Side-chain substitutions in a minibinder against an AraC effector-binding domain

The binder covered a largely nonpolar surface, formed by helices, strands and neighbouring loops, on an AraC effector-binding domain-containing protein from Pseudomonadota. None of the designs was made or assayed, so all structures and binding effects described here are predictions.

Target sequence: MHIEEVQGLCIQGVSVRTCNADEAHPGSARIGALWGDFAAQVVPHLADGAVTYGVYHHYESDLNGSYDLLVGGDVLTRHATIDAQPWSVIDIQEGPYAVFRAQGAMPNAVIEAWGRVWAHFAEPNCPDQRAYTTDFERYGPDGVVDICIALTAT

Starting binder, 89 residues: MLSEVEEYFKKLAEVALILKKKGMKQLYKIILYTLAYYLYKGELSEEEKEEVKKMDKEELRKILRKLFSEDEMSDEDIDEFIEIFMEMR

Folding the sequences together gives this model.
Amino acid sequence: MHIEEVQGLCIQGVSVRTCNADEAHPGSARIGALWGDFAAQVVPHLADGAVTYGVYHHYESDLNGSYDLLVGGDVLTRHATIDAQPWSVIDIQEGPYAVFRAQGAMPNAVIEAWGRVWAHFAEPNCPDQRAYTTDFERYGPDGVVDICIALTAT
Amino acid sequence: MLSEVEEYFKKLAEVALILKKKGMKQLYKIILYTLAYYLYKGELSEEEKEEVKKMDKEELRKILRKLFSEDEMSDEDIDEFIEIFMEMR
């Protein structure tokens, strides 16, 4: 884990409101369909070199409540049809983030990295506090995936 | 009319072709694995999950050739998809 100062960044894509309890069951899970919609509707319009993000935001409370998940990209082609599509937009909030690198085979690497996030913030003397503004998965070049957790300013 | 398992592979193959066209092989392999996981977990019954787990290369090739013309998905595209899918299991 390291601390990164994240610049504000506009992400455009497809979004769903869900909660972790719903995602545990096939009848109520929504994230699979969201990734399918992203791939079919958004990926063709990503600019060369665009980075894919999964952005968790509009938290009802904490990790136990409902939230919005947006899957999208940072840069779209100049002729993207965003106005003709009901795509969503979110601004990743500028500020300090705790960065947890996913290690190993996908998708378990990301699942296990989230486990490390939860363990870190559960430590009794954790020096870091979650802001619950925007948290994100950053799907970078060369297969690097980072989970970035917004921190309160000191 | 396609079965749920055939729809699962259709969705994955269509995405794989889109991602290959964008030219970011490693990134888009990760995206494909993520999609495959969530569709498997979230949209397949336990019986359908078992069918996917037991899928061999020749059965998958047969499904892909049923779903796509040669112009849509070449033999090279099919071989590439099968290798990625088998690595993920």

At the start, the binder's first helix lay against target A39, A40, V43 and P44. Its second helix ran from target Y139 and D142 across W35 to G32, with one flank on M106, P107 and I111. Each variant was made from, and compared with, the best design so far. All substitutions were in the binder.

1. I30R was predicted to bind more weakly than the starting design. In the second helix, isoleucine had packed against target Y139, G143 and V145, whereas arginine kept only Y139. A long, charged side chain probably suited this nonpolar patch poorly.

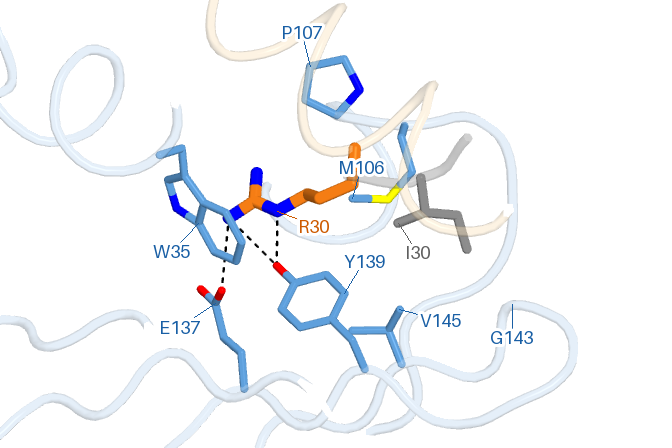
I30R near target Y139, G143 and V145, with the old side chain in gray, the new one in orange and target residues in blue. Throughout, dashed lines are the polar contacts of just the one model drawn; the text goes by what most predictions agree on, which may be fewer bonds.

2. With K22V, in the first helix, computed binding went down. Lysine had rested on target V43 and hydrogen-bonded to the backbone of L46. Valine, short and without a side-chain donor, touched P44 instead.

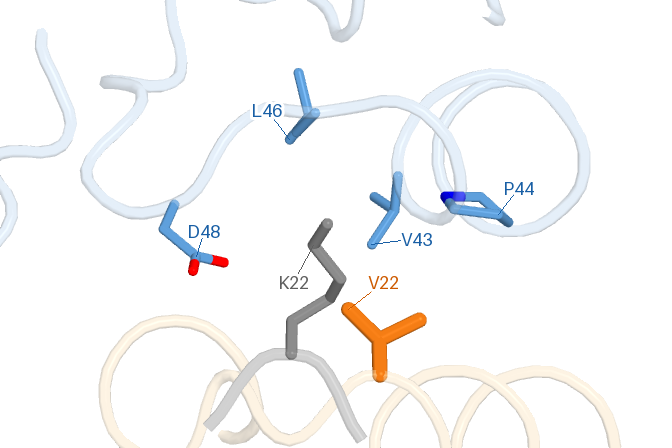
K22V beside target V43, P44 and L46.

3. K22L also came out behind in the prediction. The model could not place this variant reliably, so its contacts were unknown. Leucine, like valine, lacks the amino group that had reached the target's L46 backbone, a plausible cause of both results.

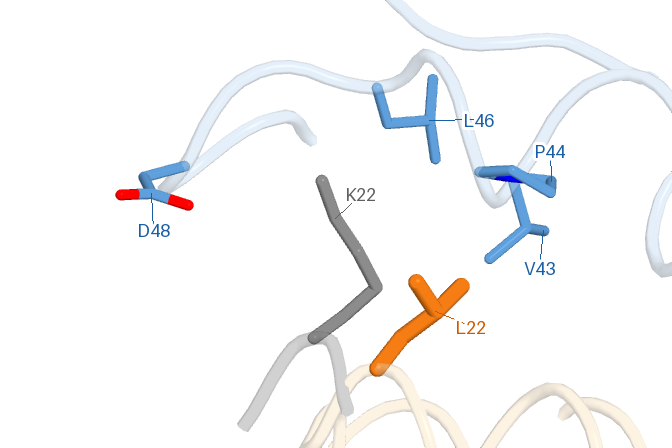
K22L with target V43, P44 and L46.

4. Q26E was predicted to bind much more tightly and became the best design so far. Glutamine, in the second helix, had packed against target D142, while glutamate only grazed P141, D142 and G143. These contacts did not explain the gain, particularly as the new negative charge lay near an aspartate.

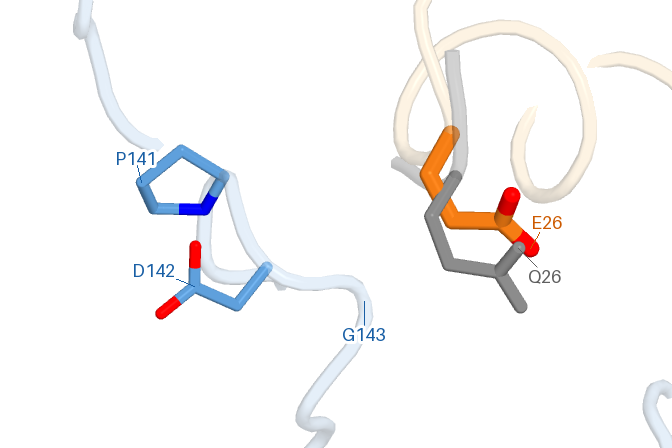
Q26E at the target's P141, D142 and G143.

5. The double substitution E26A and I31A was far less likely to bind, by the model. Binder E26 had brushed the target's P141 to G143, and binder I31 had packed on W35 and F38. The variant had no dependable pose. Losing the nonpolar bulk at position 31 may have mattered, but the two effects could not be separated.

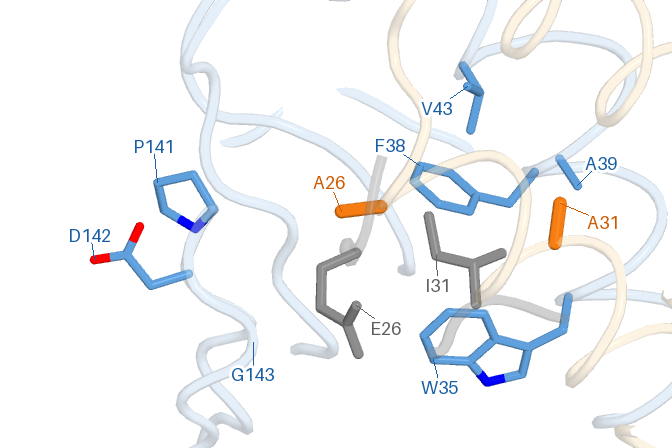
E26A and I31A, laid onto the earlier design's pose, with target W35, F38 and D142.

6. L27V came out ahead in the prediction and was carried forward with Q26E. Leucine, in the second helix, had touched target Y139, and valine reached G140 and P141 as well. Binder I31 gained target T52, while the C-terminal M88 and R89 met target P107 and A105, respectively. The shorter side chain may have let the binder settle closer.

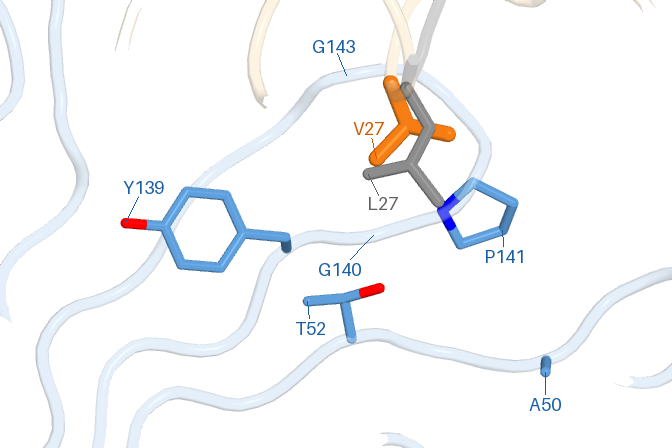
L27V against target Y139, G140 and P141.

7. Computed binding fell with K41L. Lysine, late in the second helix, had made only glancing contact with target E23, and leucine grazed target P26 instead. Binder V27 lost target G140, although K22 gained a hydrogen bond to the target's P44 backbone. An attraction between lysine and E23 may have been lost.

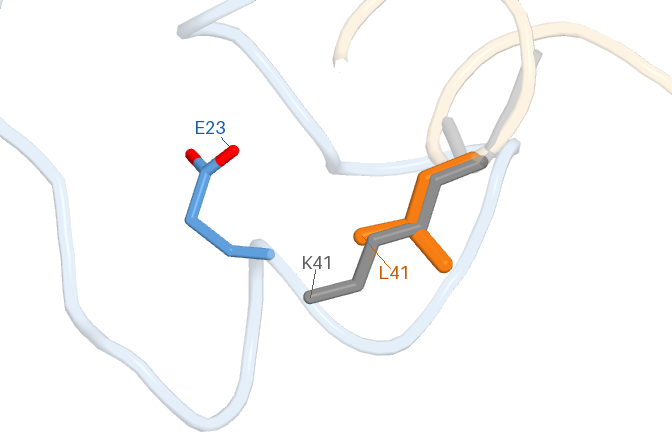
K41L near target E23.

8. I31F was expected to be a much weaker binder. Phenylalanine kept isoleucine's contacts with target W35, F38 and T52 and added Y139. However, binder V27 lost target G140, and M88 and R89 lost their contacts. The ring was probably too bulky for the rest of the interface to stay seated.

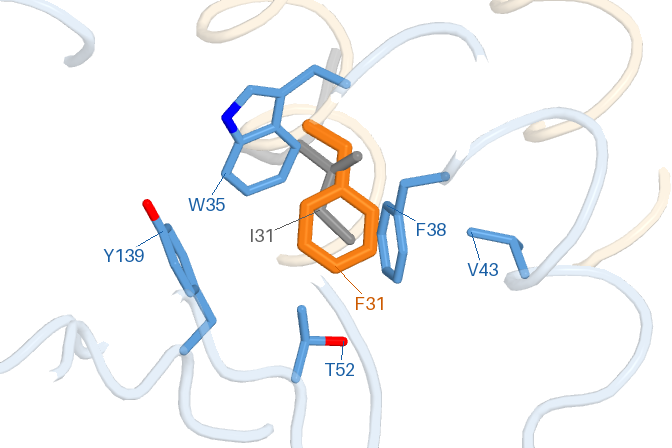
I31F among target W35, F38, T52 and Y139.

9. K41Q fell far behind in the prediction. Glutamine had no lasting target contact in place of lysine's light one with E23. Binder K22 and I30 gained contacts, but V27 lost target Y139 and G140, and I31 lost T52. Charge was again a possible factor, though it did not explain why glutamine fared worse than leucine.

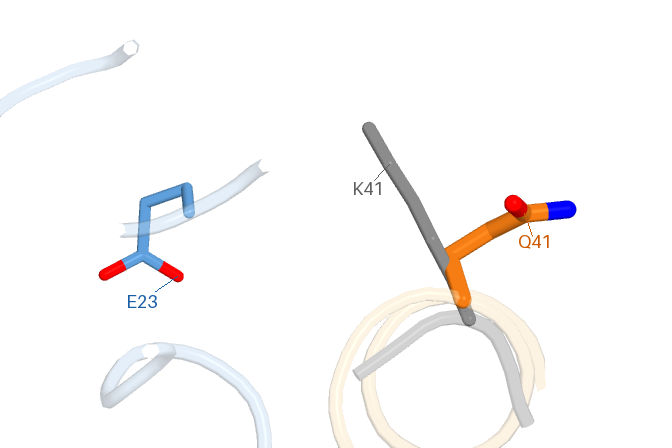
K41Q with target E23.

10. With I31S, computed binding dropped sharply. Serine scarcely reached target W35 and left F38 and T52 altogether. The binder shifted, making more contact through I18 and M24, while its V27 lost target G140 and P141 and its Y38 lost W35. A small polar residue apparently could not fill the space that isoleucine had occupied.

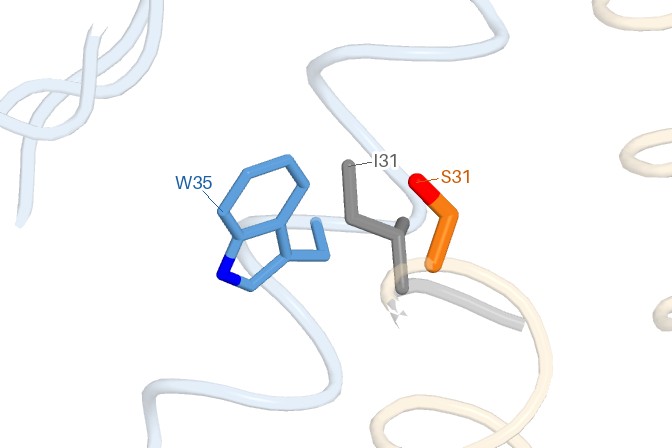
I30's neighbour substitution I31S at target W35, with the old binder laid onto the new pose.

11. I30A with L39M left predicted binding about the same, and neither was kept. Of target M106, Y139 and G143, alanine retained only Y139, and methionine loosened leucine's contact with G32. Binder I18 also lost target A40. New contacts may have compensated: binder K22 with L46, Y33 with P107, and a hydrogen bond from T34 to Y139.

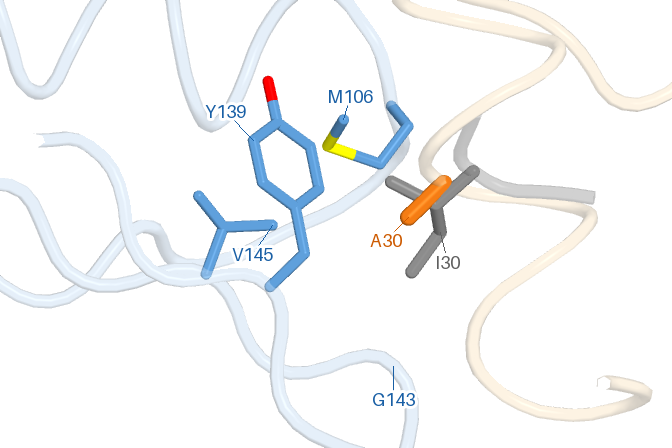
I30A beside target M106, Y139 and G143.

12. E43Y was predicted to bind far more weakly. Glutamate, at the end of the second helix, had skimmed target P26 and A33, and tyrosine skimmed only A33. Binder Y38 gained target G32, but I31 lost T52, and M88 and R89 lost their contacts. The ring found little to pack against and may have disturbed the wider fit.

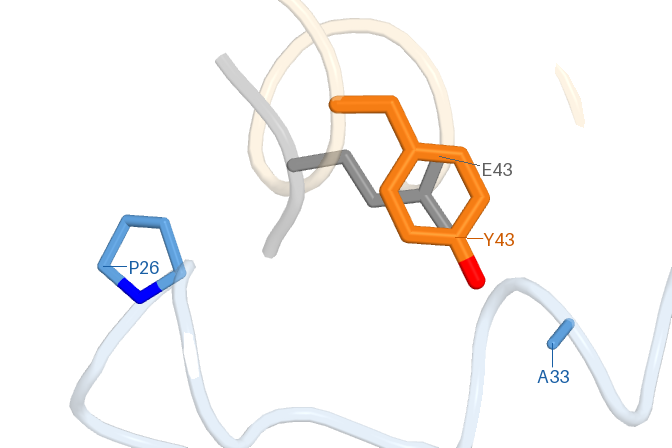
E43Y near target P26 and A33.

13. Combining Y37F and L44H made the design much less likely to bind, by the model. Binder Y37 had packed on target P107 and I111, and L44, in the following loop, had lightly touched P26. No trustworthy pose emerged. Either the lost hydroxyl or the more polar loop residue could have been responsible.

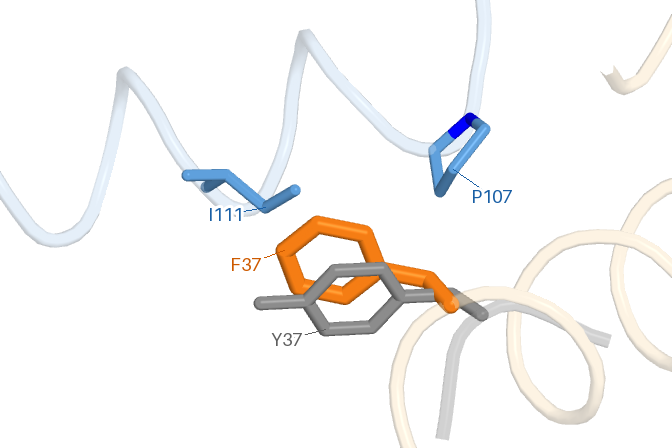
Y37F, laid onto the earlier design's pose, with target P107 and I111.

14. For K41E, computed binding went down steeply. Glutamate held no steady contact where lysine had brushed target E23. Binder K22 gained a hydrogen bond to the target's P44 backbone, but I31 lost T52, and M88 and R89 came away. All three replacements of K41 had removed a positive charge, suggesting that it mattered despite the slight contact.

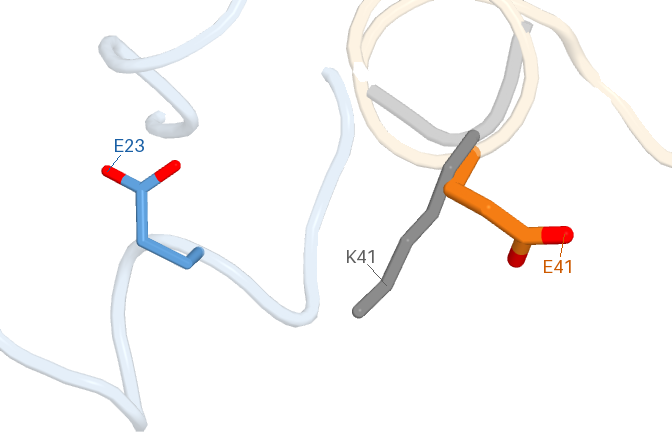
K41E beside target E23.

15. I31N with Y33M came out far behind in the prediction. Asparagine kept target W35 but lost F38 and T52, while methionine contacted M106 as tyrosine had. A polar amide at a largely nonpolar site was the likelier cause, in keeping with I31S, although Y33M was never tried alone.

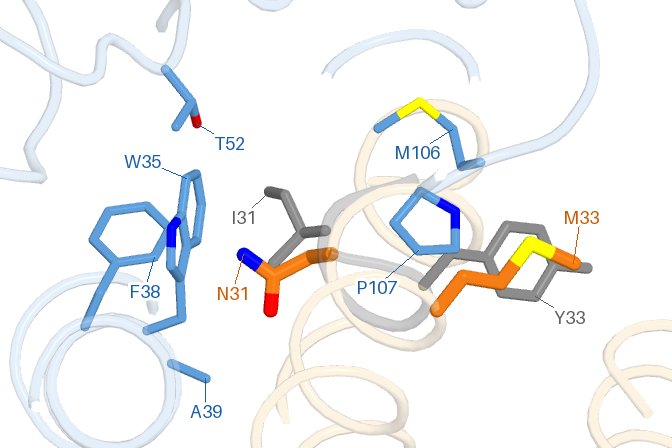
I31N and Y33M with target W35, F38, T52 and M106.

16. The variant carrying E26L and E43I was expected to be a far weaker binder. By this stage binder E26 had been packing on target D142 and G143, while E43 grazed P26 and A33. The model found no reliable placement for the variant. Both substitutions traded an acidic side chain for a hydrophobic one, and their shares of the loss were unknown.

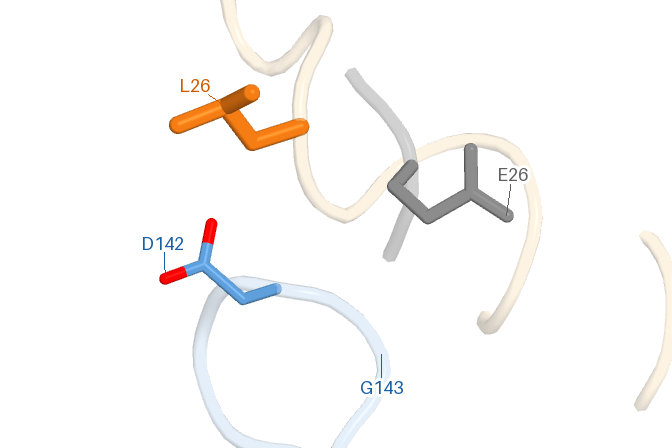
E26L next to target D142 and G143.

17. T34V with L35Y was predicted to bind more tightly, and both were carried forward. Each original residue, midway along the second helix, had packed only on target W35. Valine added Y139, and tyrosine added G32 and G36. Binder I30 also gained target V145, and Y33 gained P107. Glycines leave room for a ring to lie against a helix, and valine suits aromatic neighbours, so either substitution may have helped.

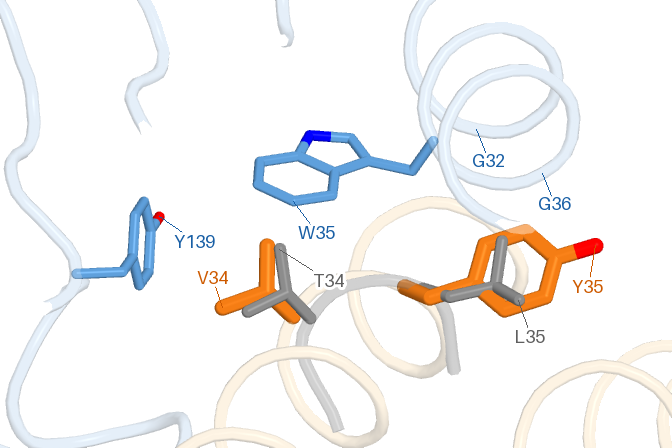
T34V and L35Y against target G32, W35, G36 and Y139.

18. V34N sent computed binding far down. Asparagine kept valine's contacts with target W35 and Y139 and added a hydrogen bond to Y139. Binder I31, however, lost target T52, and R89 lost both A105 and its backbone hydrogen bond with M106. The new bond probably did not repay the cost of placing an amide between aromatic rings.

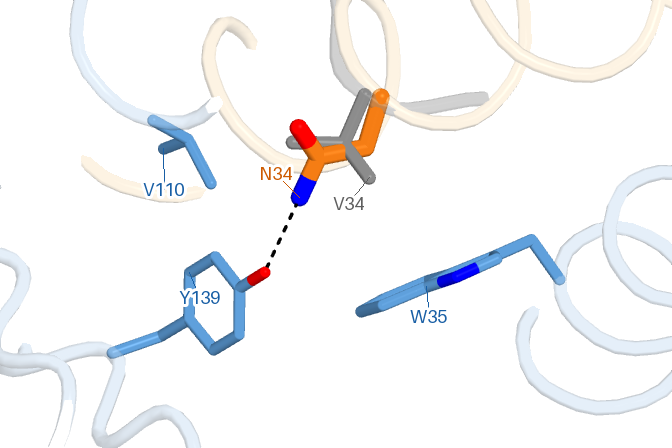
V34N with target W35 and Y139.

The best design overall was variant 17, which carried Q26E, L27V, T34V and L35Y. It was predicted to bind much more tightly than the starting design, and its interface was modelled with confidence.

Final binder: MLSEVEEYFKKLAEVALILKKKGMKEVYKIILYVYAYYLYKGELSEEEKEEVKKMDKEELRKILRKLFSEDEMSDEDIDEFIEIFMEMR

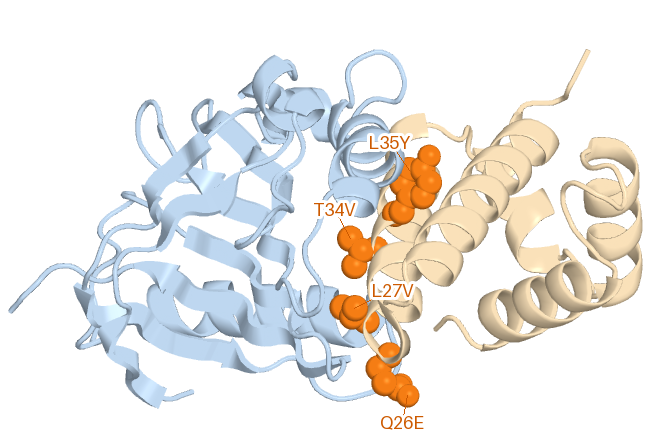
The final complex, with the target in pale blue, the binder in pale orange and the side chains that differ from the start as orange spheres.

The predictions favored a close nonpolar fit between the binder's second helix and target W35, F38 and Y139. Binder position 31 did best with isoleucine, rather than a larger aromatic or a small polar residue. Valine was preferred to leucine at 27 and to asparagine at 34, and the pairing of V34 with Y35 covered target W35 and the adjacent glycines. At 30, isoleucine was favored over arginine, although alanine was tolerated alongside L39M. Binder Y33 and Y37 covered target M106, P107 and I111, with the C-terminus nearby. Binder Y38 and L39 lay on target I31, W35 and G32, and V15, I18 and L19 on A39, A40 and V43.

Around this core, the predictions favored keeping charged residues in the binder: lysine at 22 to reach the target backbone, lysine at 41 near target E23, and glutamate at 26 and 43, for reasons the contacts left unclear. They argued against polar side chains or excess bulk in the core, and against hydrophobic replacements at the charged edge. An added contact or hydrogen bond did not improve predicted binding when packing elsewhere was lost.